User: My target is a Lambda repressor-like predicted transcriptional regulator from Curtobacterium: MRWLRRVMWGGRYDDDDRRDQLERYIAACTELSRFLDLVGEASAEQARERADTAAQLVRNGWTRDDLRALGRPFRAPWPDGKARDAGAPGPRDVDDGDRLVAAVNDVALELRAIGR

My starting design is a 94-residue minibinder: SKEEAKELARELVNEVVREFAKEQGISLDDPEVEDMRLFVLMNMLDILEDEMEEEEEEEREYSLEELPRFLRRQIRPAIRLFLRLRRRFRRRRR

Computed backbone of the complex, before any changes:
């Protein structure tokens, strides 16, 4: 209640914060795309598209709507632990994949956050 | 149903935030736990709204069994964001 209201009215990311977020997003999406290529997942193309979009925003500027659209969660293409325990196919190093997806989604959520 | 999806989000957020508080040794009566819960819930509902709009614009897809898995993967990141913003906001008050 107390500090949340202050964040909503006075706290926000400035342009340097947003540029840092976009650079981190590019790096995370690029690393995820390399992993997805290595394990043969077609979603590598989506990860590359996200990195390309973020790079364009760094160069050309962004709006709030641009950041929100970029900040949609990336969906892991492999099943969760329950499905893997049942023998469902998935990448050999699922824990590495989950870590890389989580890294992308941590930044995606920052991109969605609004100070005002 | 949209209302069922929102109720699921509330339940999952409550569950994961309670687990986090226990892991950190934080009393569930601590007002910061309620602040965390509300912040995380607002983010989950915002994400859920976008996902439902996308499903309406596309062909019908089966997603009800995958929704709990999807939401669970977003809640811990939202907790981390809450803590990061709290730390950042406190520093402005030196």
């Amino acid at each position: 209640m107390r500090w949340l209201r202050r964040v909503m009215w006075g706290g926000r990311y400035d342009d340097d914060d947003r540029r840092d977020q976009l650079e981190r997003y590019i790096a995370a999406c690029t690393e995820l795309s390399r992993f997805l290529d290595l394990v043969g997942e077609a979603s590598a193309e989506q990860a590359r598209e996200r990195a390309d979009t973020a790079a364009q925003l760094v160069r050309n500027g962004w709006t709030r709507d641009d950041l929100r659209a970029l900040g949609r969660p990336f969906r892991a293409p492999w099943p969760d632990g329950k499905a893997r325990d049942a023998g469902a196919p998935g990448p050999r190093d699922v824990d590495d994949g989950d870590r890389l997806v989580a890294a992308v989604n941590d930044v995606a959520l920052e991109l969605r956050a609004i100070g005002r | 149903s949209k209302e069922e999806a929102k109720e699921l989000a509330r339940e999952l957020v409550n569950e994961v935030v309670r687990e986090f508080a226990k892991e950190q040794g934080i009393s569930l009566d601590d007002p910061e736990v309620e602040d965390m819960r509300l912040f995380v819930l607002m983010n989950m509902l915002d994400i859920l709204e976008d996902e439902m709009e996308e499903e309406e614009e596309e062909e019908r897809e089966y997603s009800l069994e995958e929704l709990p898995r999807f939401l669970r993967r977003q809640i811990r990141p939202a907790i981390r964001l809450f803590l990061r913003l709290r730390r950042r906001f406190r520093r402005r008050r030196r």

Where do they meet?

Advisor: Every structure and binding outcome here is computed rather than measured. The binder uses helices 2 and 3. Its Ile47, Phe70 and Leu81 cover a patch around target Pro73 and Leu109. Acidic residues on helix 2 pair with target Arg68, Arg72, Arg75 and Arg112, while arginines on helix 3 meet target Asp17, Asp98, Asp106 and Glu110.

User: The first trial is Ile47→Glu/Arg69→Tyr. Binder Ile47 rests against target Pro73 and Arg112, and binder Arg69 against target Asp80. Is binding preserved, improved, or reduced?

Advisor: Sharply reduced, in the prediction, with no reliable placement of the binder. Putting a charge in a hydrophobic contact may be costly, but either change could be responsible.

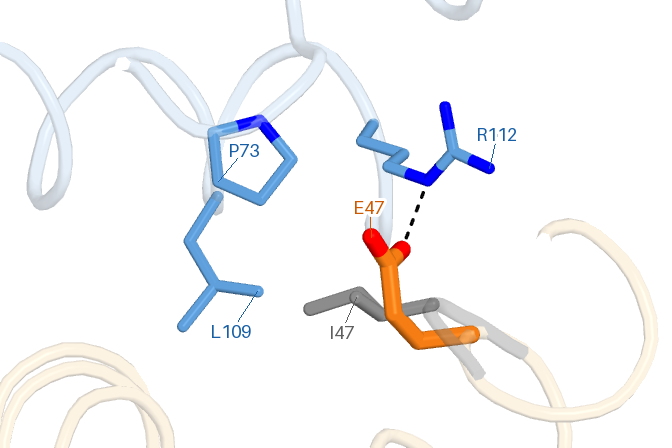
Ile47→Glu near target Pro73, Leu109 and Arg112, with the old side chain gray, the new one orange and target residues blue. These views use one predicted model apiece and draw its polar contacts as dashes; the text follows the consensus of the predictions, so the two can differ.

User: Ile47→Val/Arg80→Lys alters that same isoleucine and a helix 3 salt bridge to target Asp106. Would swapping the incumbent, our best design so far, for this variant improve our hit?

Advisor: No, a large predicted setback, so the starting design stays. No convincing complex forms. Both changes conserve chemistry but shorten the side chain, suggesting that reach matters at one or both positions.

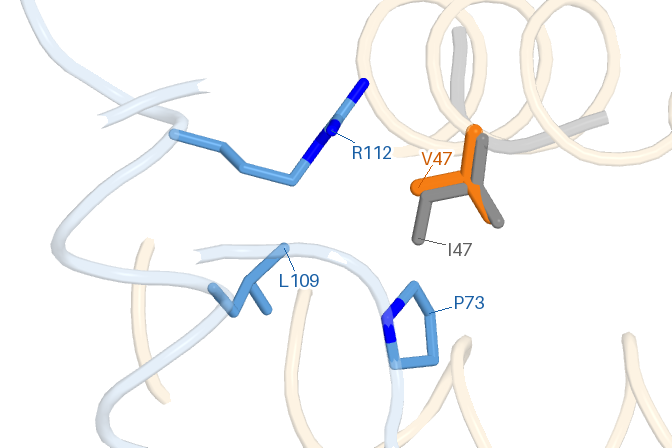
Ile47→Val beside target Pro73, Leu109 and Arg112.

User: On helix 3, Pro77 grazes target Asp106 and Leu109, and binder Phe89 lies against target Trp3 and Arg6. How does binding shift, if at all, with Pro77→Arg/Phe89→Tyr?

Advisor: Predicted binding shifts upward, and this becomes the incumbent. Arg77 lies along target Asn105, Asp106 and Leu109, forming a salt bridge with the aspartate, while Tyr89 meets target Trp3 and Arg12. Binder Arg69 and Arg73 now pair with target Asp80, the latter leaving target Asp98. Replacing proline plausibly steadies the helix while adding a complementary charge, though neither change is tested alone.

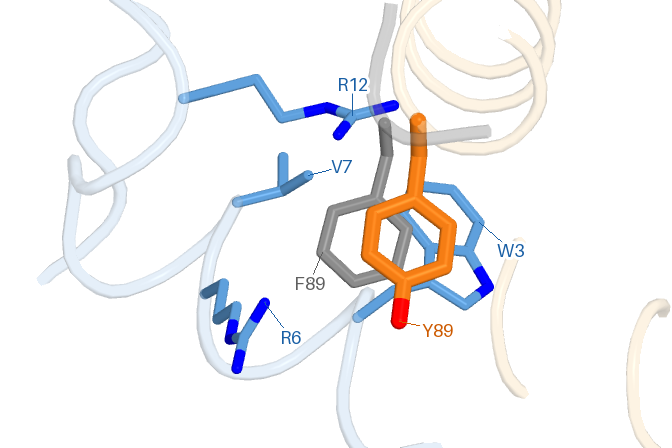
Phe89→Tyr among target Trp3, Arg6, Val7 and Arg12.

User: Phe70, on helix 3, sits against target Pro73. Does Phe70→Gln retain less affinity than the incumbent?

Advisor: Yes, it is predicted to retain less. Gln70 only brushes target Asp80, the binder shifts, and its Leu81 loses contact with target Glu110. A polar amide probably cannot replace an aromatic face against the proline ring.

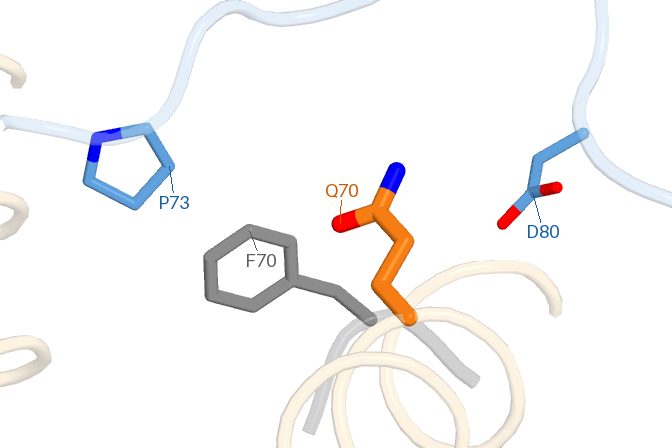
Phe70→Gln with target Pro73 and Asp80.

User: Ile47→Gly/Arg77→Leu replaces the isoleucine touching target Pro73 and Arg112 and the arginine paired with target Asp106. Is binding preserved, improved, or reduced?

Advisor: Greatly reduced, as modelled, and the binder has no dependable position. Glycine removes packing and tends to loosen helices, while leucine cannot form the salt bridge. Both could contribute.

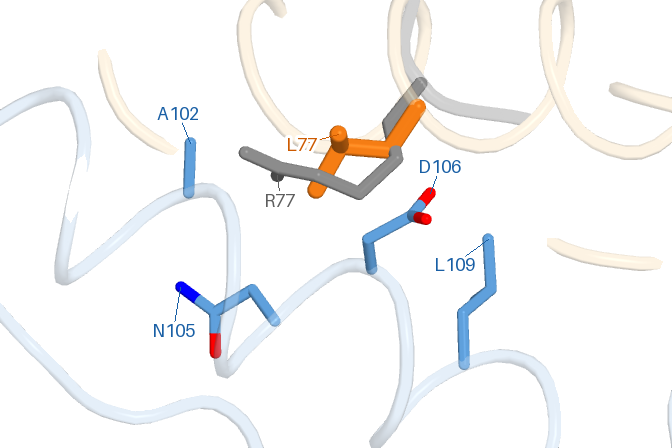
Arg77→Leu near target Ala102, Asn105, Asp106 and Leu109.

User: Leu81, on helix 3, nestles against target Leu109 and Glu110. Would adopting Leu81→Ala improve our hit?

Advisor: No, a severe computed setback. Ala81 still touches target Glu110 but loses Leu109. Binder Ile47 picks up that leucine, apparently without compensating, and binder Arg84 comes near the like-charged target Arg24. This single change suggests that position 81 needs hydrophobic bulk.

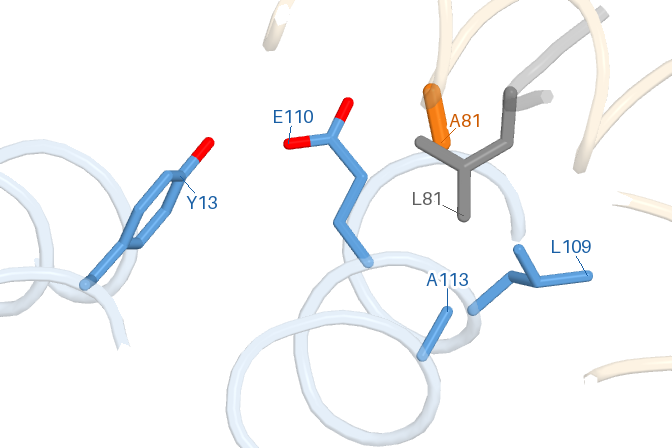
Leu81→Ala among target Tyr13, Leu109, Glu110 and Ala113.

User: Asp35, on helix 2, skims target Leu4, while binder Arg69 pairs with target Asp80 and touches Lys82. How does binding shift with Asp35→Tyr/Arg69→Lys?

Advisor: It doesn't shift appreciably in the prediction, so the incumbent stays. Tyr35 grazes target Met8, which binder Phe39 now contacts. Lys69 still touches target Asp80 without the salt bridge, hinting that this bridge is dispensable.

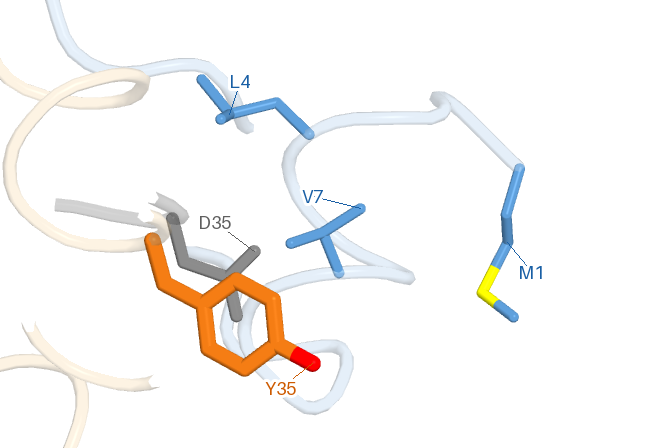
Asp35→Tyr near target Met1, Leu4 and Val7.

User: On helix 2, Met42 has no consistent partner, while Asp46 forms salt bridges with target Arg68 and Arg112, plus a backbone hydrogen bond with the latter. Does Met42→Leu/Asp46→Ile retain less affinity?

Advisor: Yes, far less is expected, and no trustworthy complex emerges. Losing an acid shared by two arginines is the likelier cause, although the change at 42 cannot be excluded.

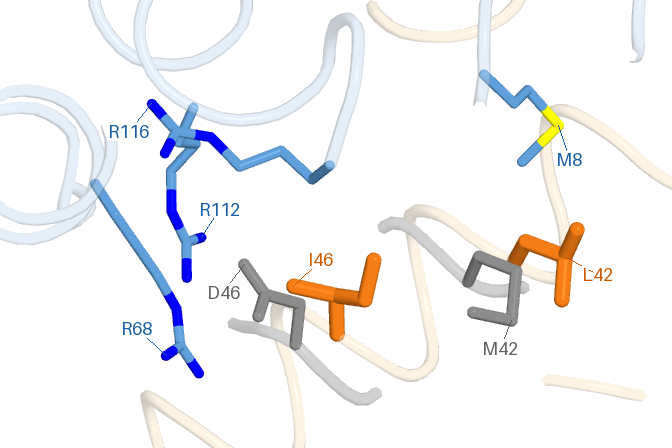
Met42→Leu/Asp46→Ile with target Met8, Arg68, Arg112 and Arg116.

User: Arg60, in a binder loop, sits near the like-charged target Arg75, and Gln74 on helix 3 just reaches target Pro73. Is binding preserved, improved, or reduced following Arg60→Glu/Gln74→Leu?

Advisor: Predicted binding is heavily reduced, with the binder's placement uncertain. Reversing the charge looks favorable on paper, and the old contacts do not explain the loss.

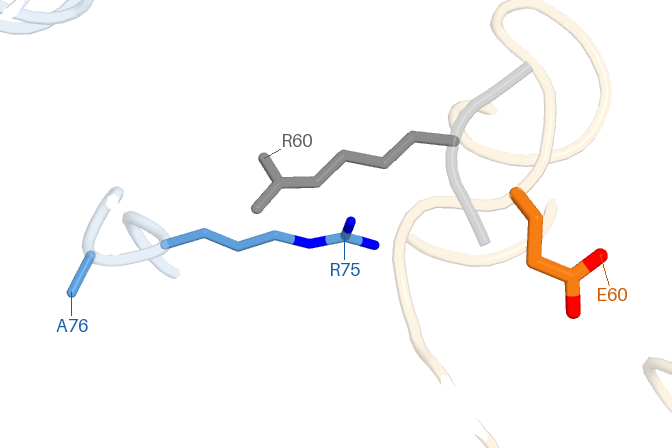
Arg60→Glu, overlaid on the incumbent's pose, near target Arg75 and Ala76.

User: Asp35→Ser changes the helix 2 residue that skims target Leu4. Would swapping the incumbent for it improve our hit?

Advisor: No, it is modelled as a lateral change and is not kept. Ser35 touches that leucine just as lightly. Together with the tyrosine variant, this suggests a tolerant position at the rim.

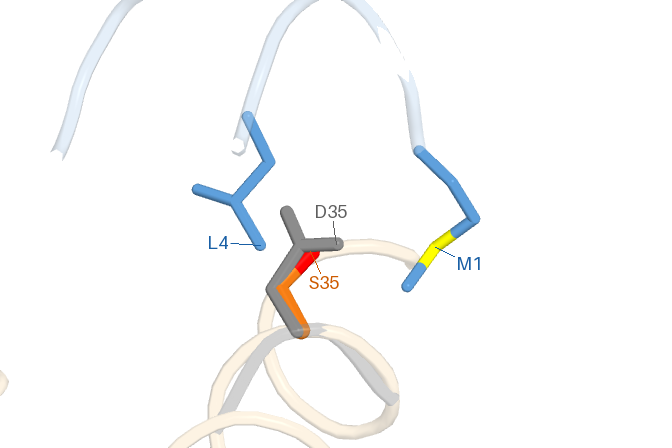
Asp35→Ser beside target Met1 and Leu4.

User: Can you tell me how binding shifts with Phe70→Leu, which replaces the ring lying on target Pro73?

Advisor: It shifts downward in the prediction. Leu70 holds no lasting target contact, although binder Arg60 now leans on target Arg75. Since glutamine and leucine both fall short, the ring's size and shape probably matter beyond hydrophobicity alone.

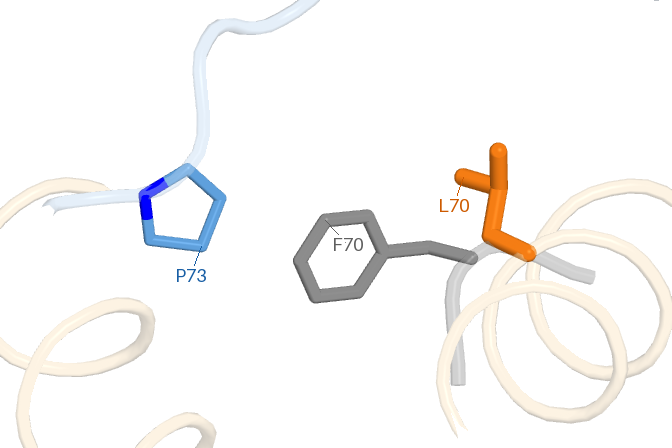
Phe70→Leu with target Pro73.

User: In the incumbent, Phe39 on helix 2 has no stable partner, and Arg92 on helix 3 pairs with target Asp17. Does Phe39→Leu/Arg92→Tyr retain less affinity?

Advisor: Yes, its computed affinity is lower. Leu39 gains contact with target Met8, but Tyr92 engages nothing consistently. The lost salt bridge may outweigh the new packing, though the effects are not separated.

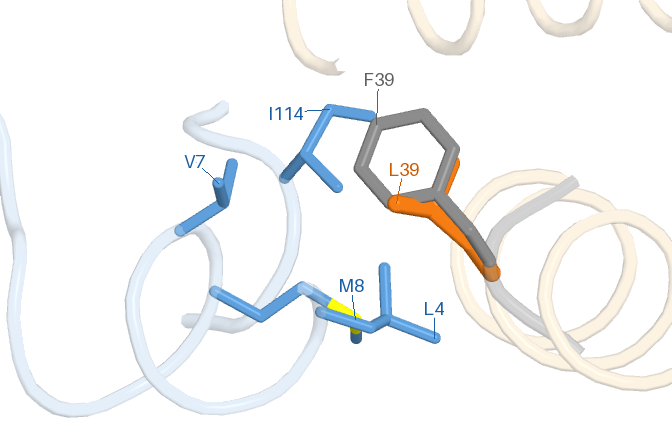
Phe39→Leu among target Leu4, Val7, Met8 and Ile114.

User: Binder Gln74 makes only glancing contact with target Pro73. Is binding preserved, improved, or reduced following Gln74→Trp?

Advisor: Improved, by prediction, and Trp74 joins the incumbent. It spans target Pro73, Asn105 and Leu109, while binder Asn43 gains a hydrogen bond to the backbone of target Ile114. The broad indole probably covers surface that glutamine leaves open. The earlier leucine is smaller, but its accompanying change prevents a clean comparison.

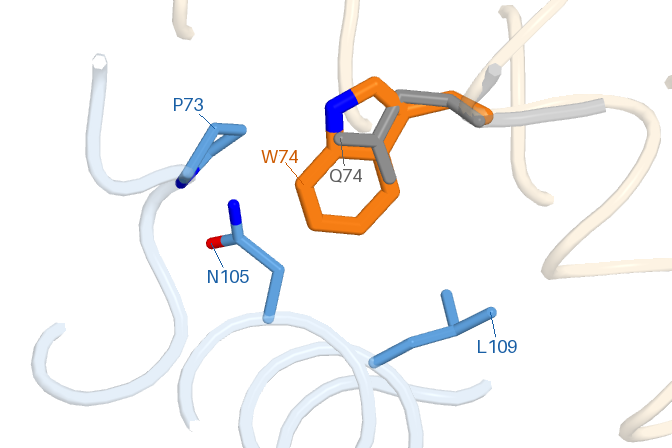
Gln74→Trp with target Pro73, Asn105 and Leu109.

User: Neither Pro31 nor Glu55, both on helix 2, keeps a target contact. Would taking Pro31→Glu/Glu55→Leu improve our hit?

Advisor: Yes, a predicted improvement, and both changes carry forward. Glu31 remains unengaged, while Leu55 lies against target Arg75. Binder Glu58 now pairs with that arginine, and binder Asn43 settles against target Ile114. Leucine may cushion the arginine's hydrocarbon stem, and removing proline may help the helix, so the credit cannot be assigned.

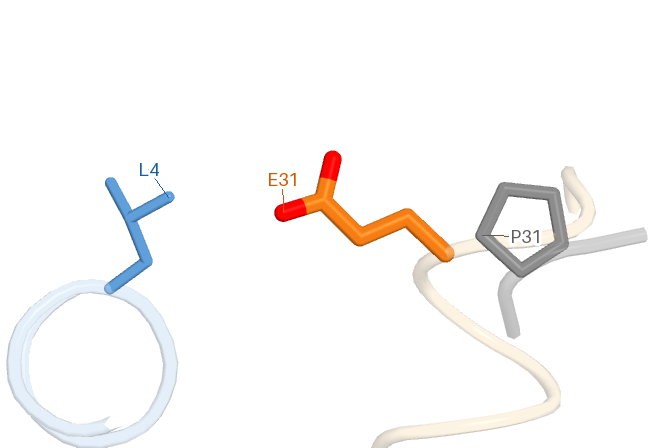
Pro31→Glu with target Leu4.

User: Also on helix 2, Glu32 has no regular partner and Glu54 brushes target Arg72 and Arg75. How does binding shift, if at all, with Glu32→Asp/Glu54→Asp?

Advisor: Modelled binding stays about level, and the incumbent remains. Asp54 forms a salt bridge with target Arg72. Both changes preserve charge, and a bridge exposed to water may add little.

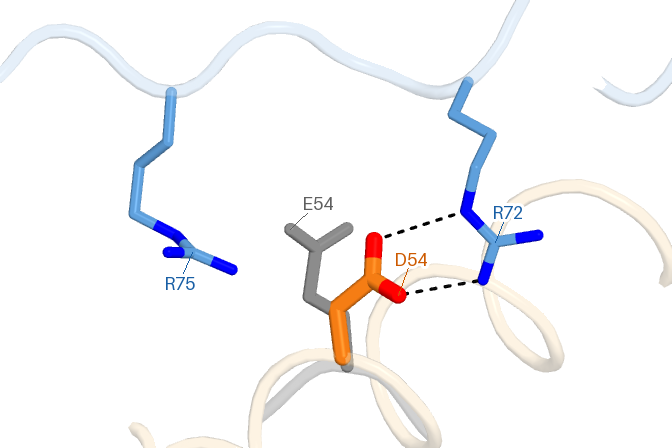
Glu54→Asp near target Arg72 and Arg75.

User: Binder Arg77 and Arg80 both pair with target Asp106, and the former also touches target Asn105 and Leu109. Does Arg77→Trp/Arg80→Val retain less affinity than the incumbent?

Advisor: Yes, much less is predicted, with no credible bound arrangement. Removing both positive charges probably strands target Asp106 beside hydrophobic side chains.

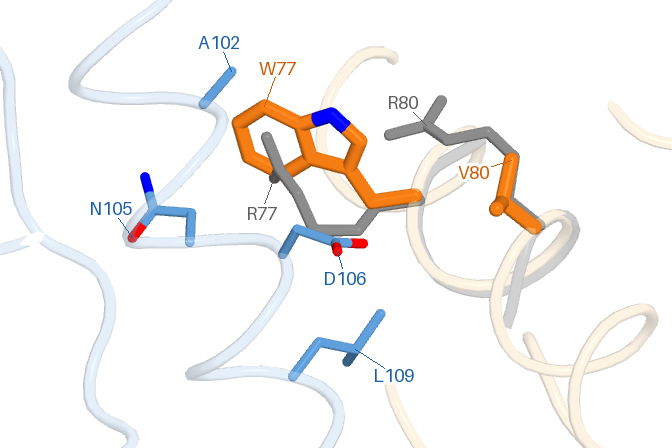
Arg77→Trp/Arg80→Val with target Ala102, Asn105, Asp106 and Leu109.

User: Which design comes out best overall?

Advisor: The one carrying Pro31→Glu/Glu55→Leu/Gln74→Trp/Pro77→Arg/Phe89→Tyr. It is predicted to bind far better than the start, with a confidently modelled interface.

Its sequence is: SKEEAKELARELVNEVVREFAKEQGISLDDEEVEDMRLFVLMNMLDILEDEMEELEEEEREYSLEELPRFLRRWIRRAIRLFLRLRRRYRRRRR

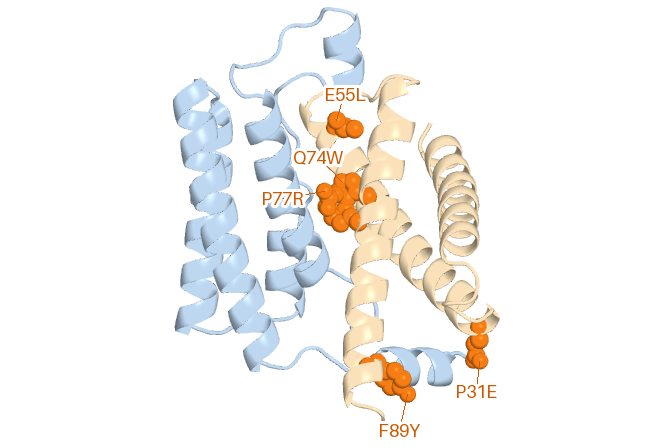
The final complex, with the target pale blue, the binder pale orange and side chains that differ from the start as orange spheres.

User: What does this target want from a binder?

Advisor: The predictions favor bulky hydrophobic residues around target Pro73 and Leu109. Single changes support binder Trp74, Leu81 and Phe70, although Phe70 is tested only before Trp74 arrives and is not a clear contact in the final model. Binder Ile47 also seems worth keeping, on evidence from paired changes.

Around that patch, they favor complementary charges. Binder Asp46 and Asp50 meet target Arg112, binder Glu51 and Glu58 join Leu55 around target Arg75, and binder Arg77 and Arg80 meet target Asp106. Binder position 35 appears tolerant, as do 32, 54 and 69 when their charge is kept.

The predictions argue against shrinking the central hydrophobic residues, or making the partners of target Arg112 and Asp106 nonpolar.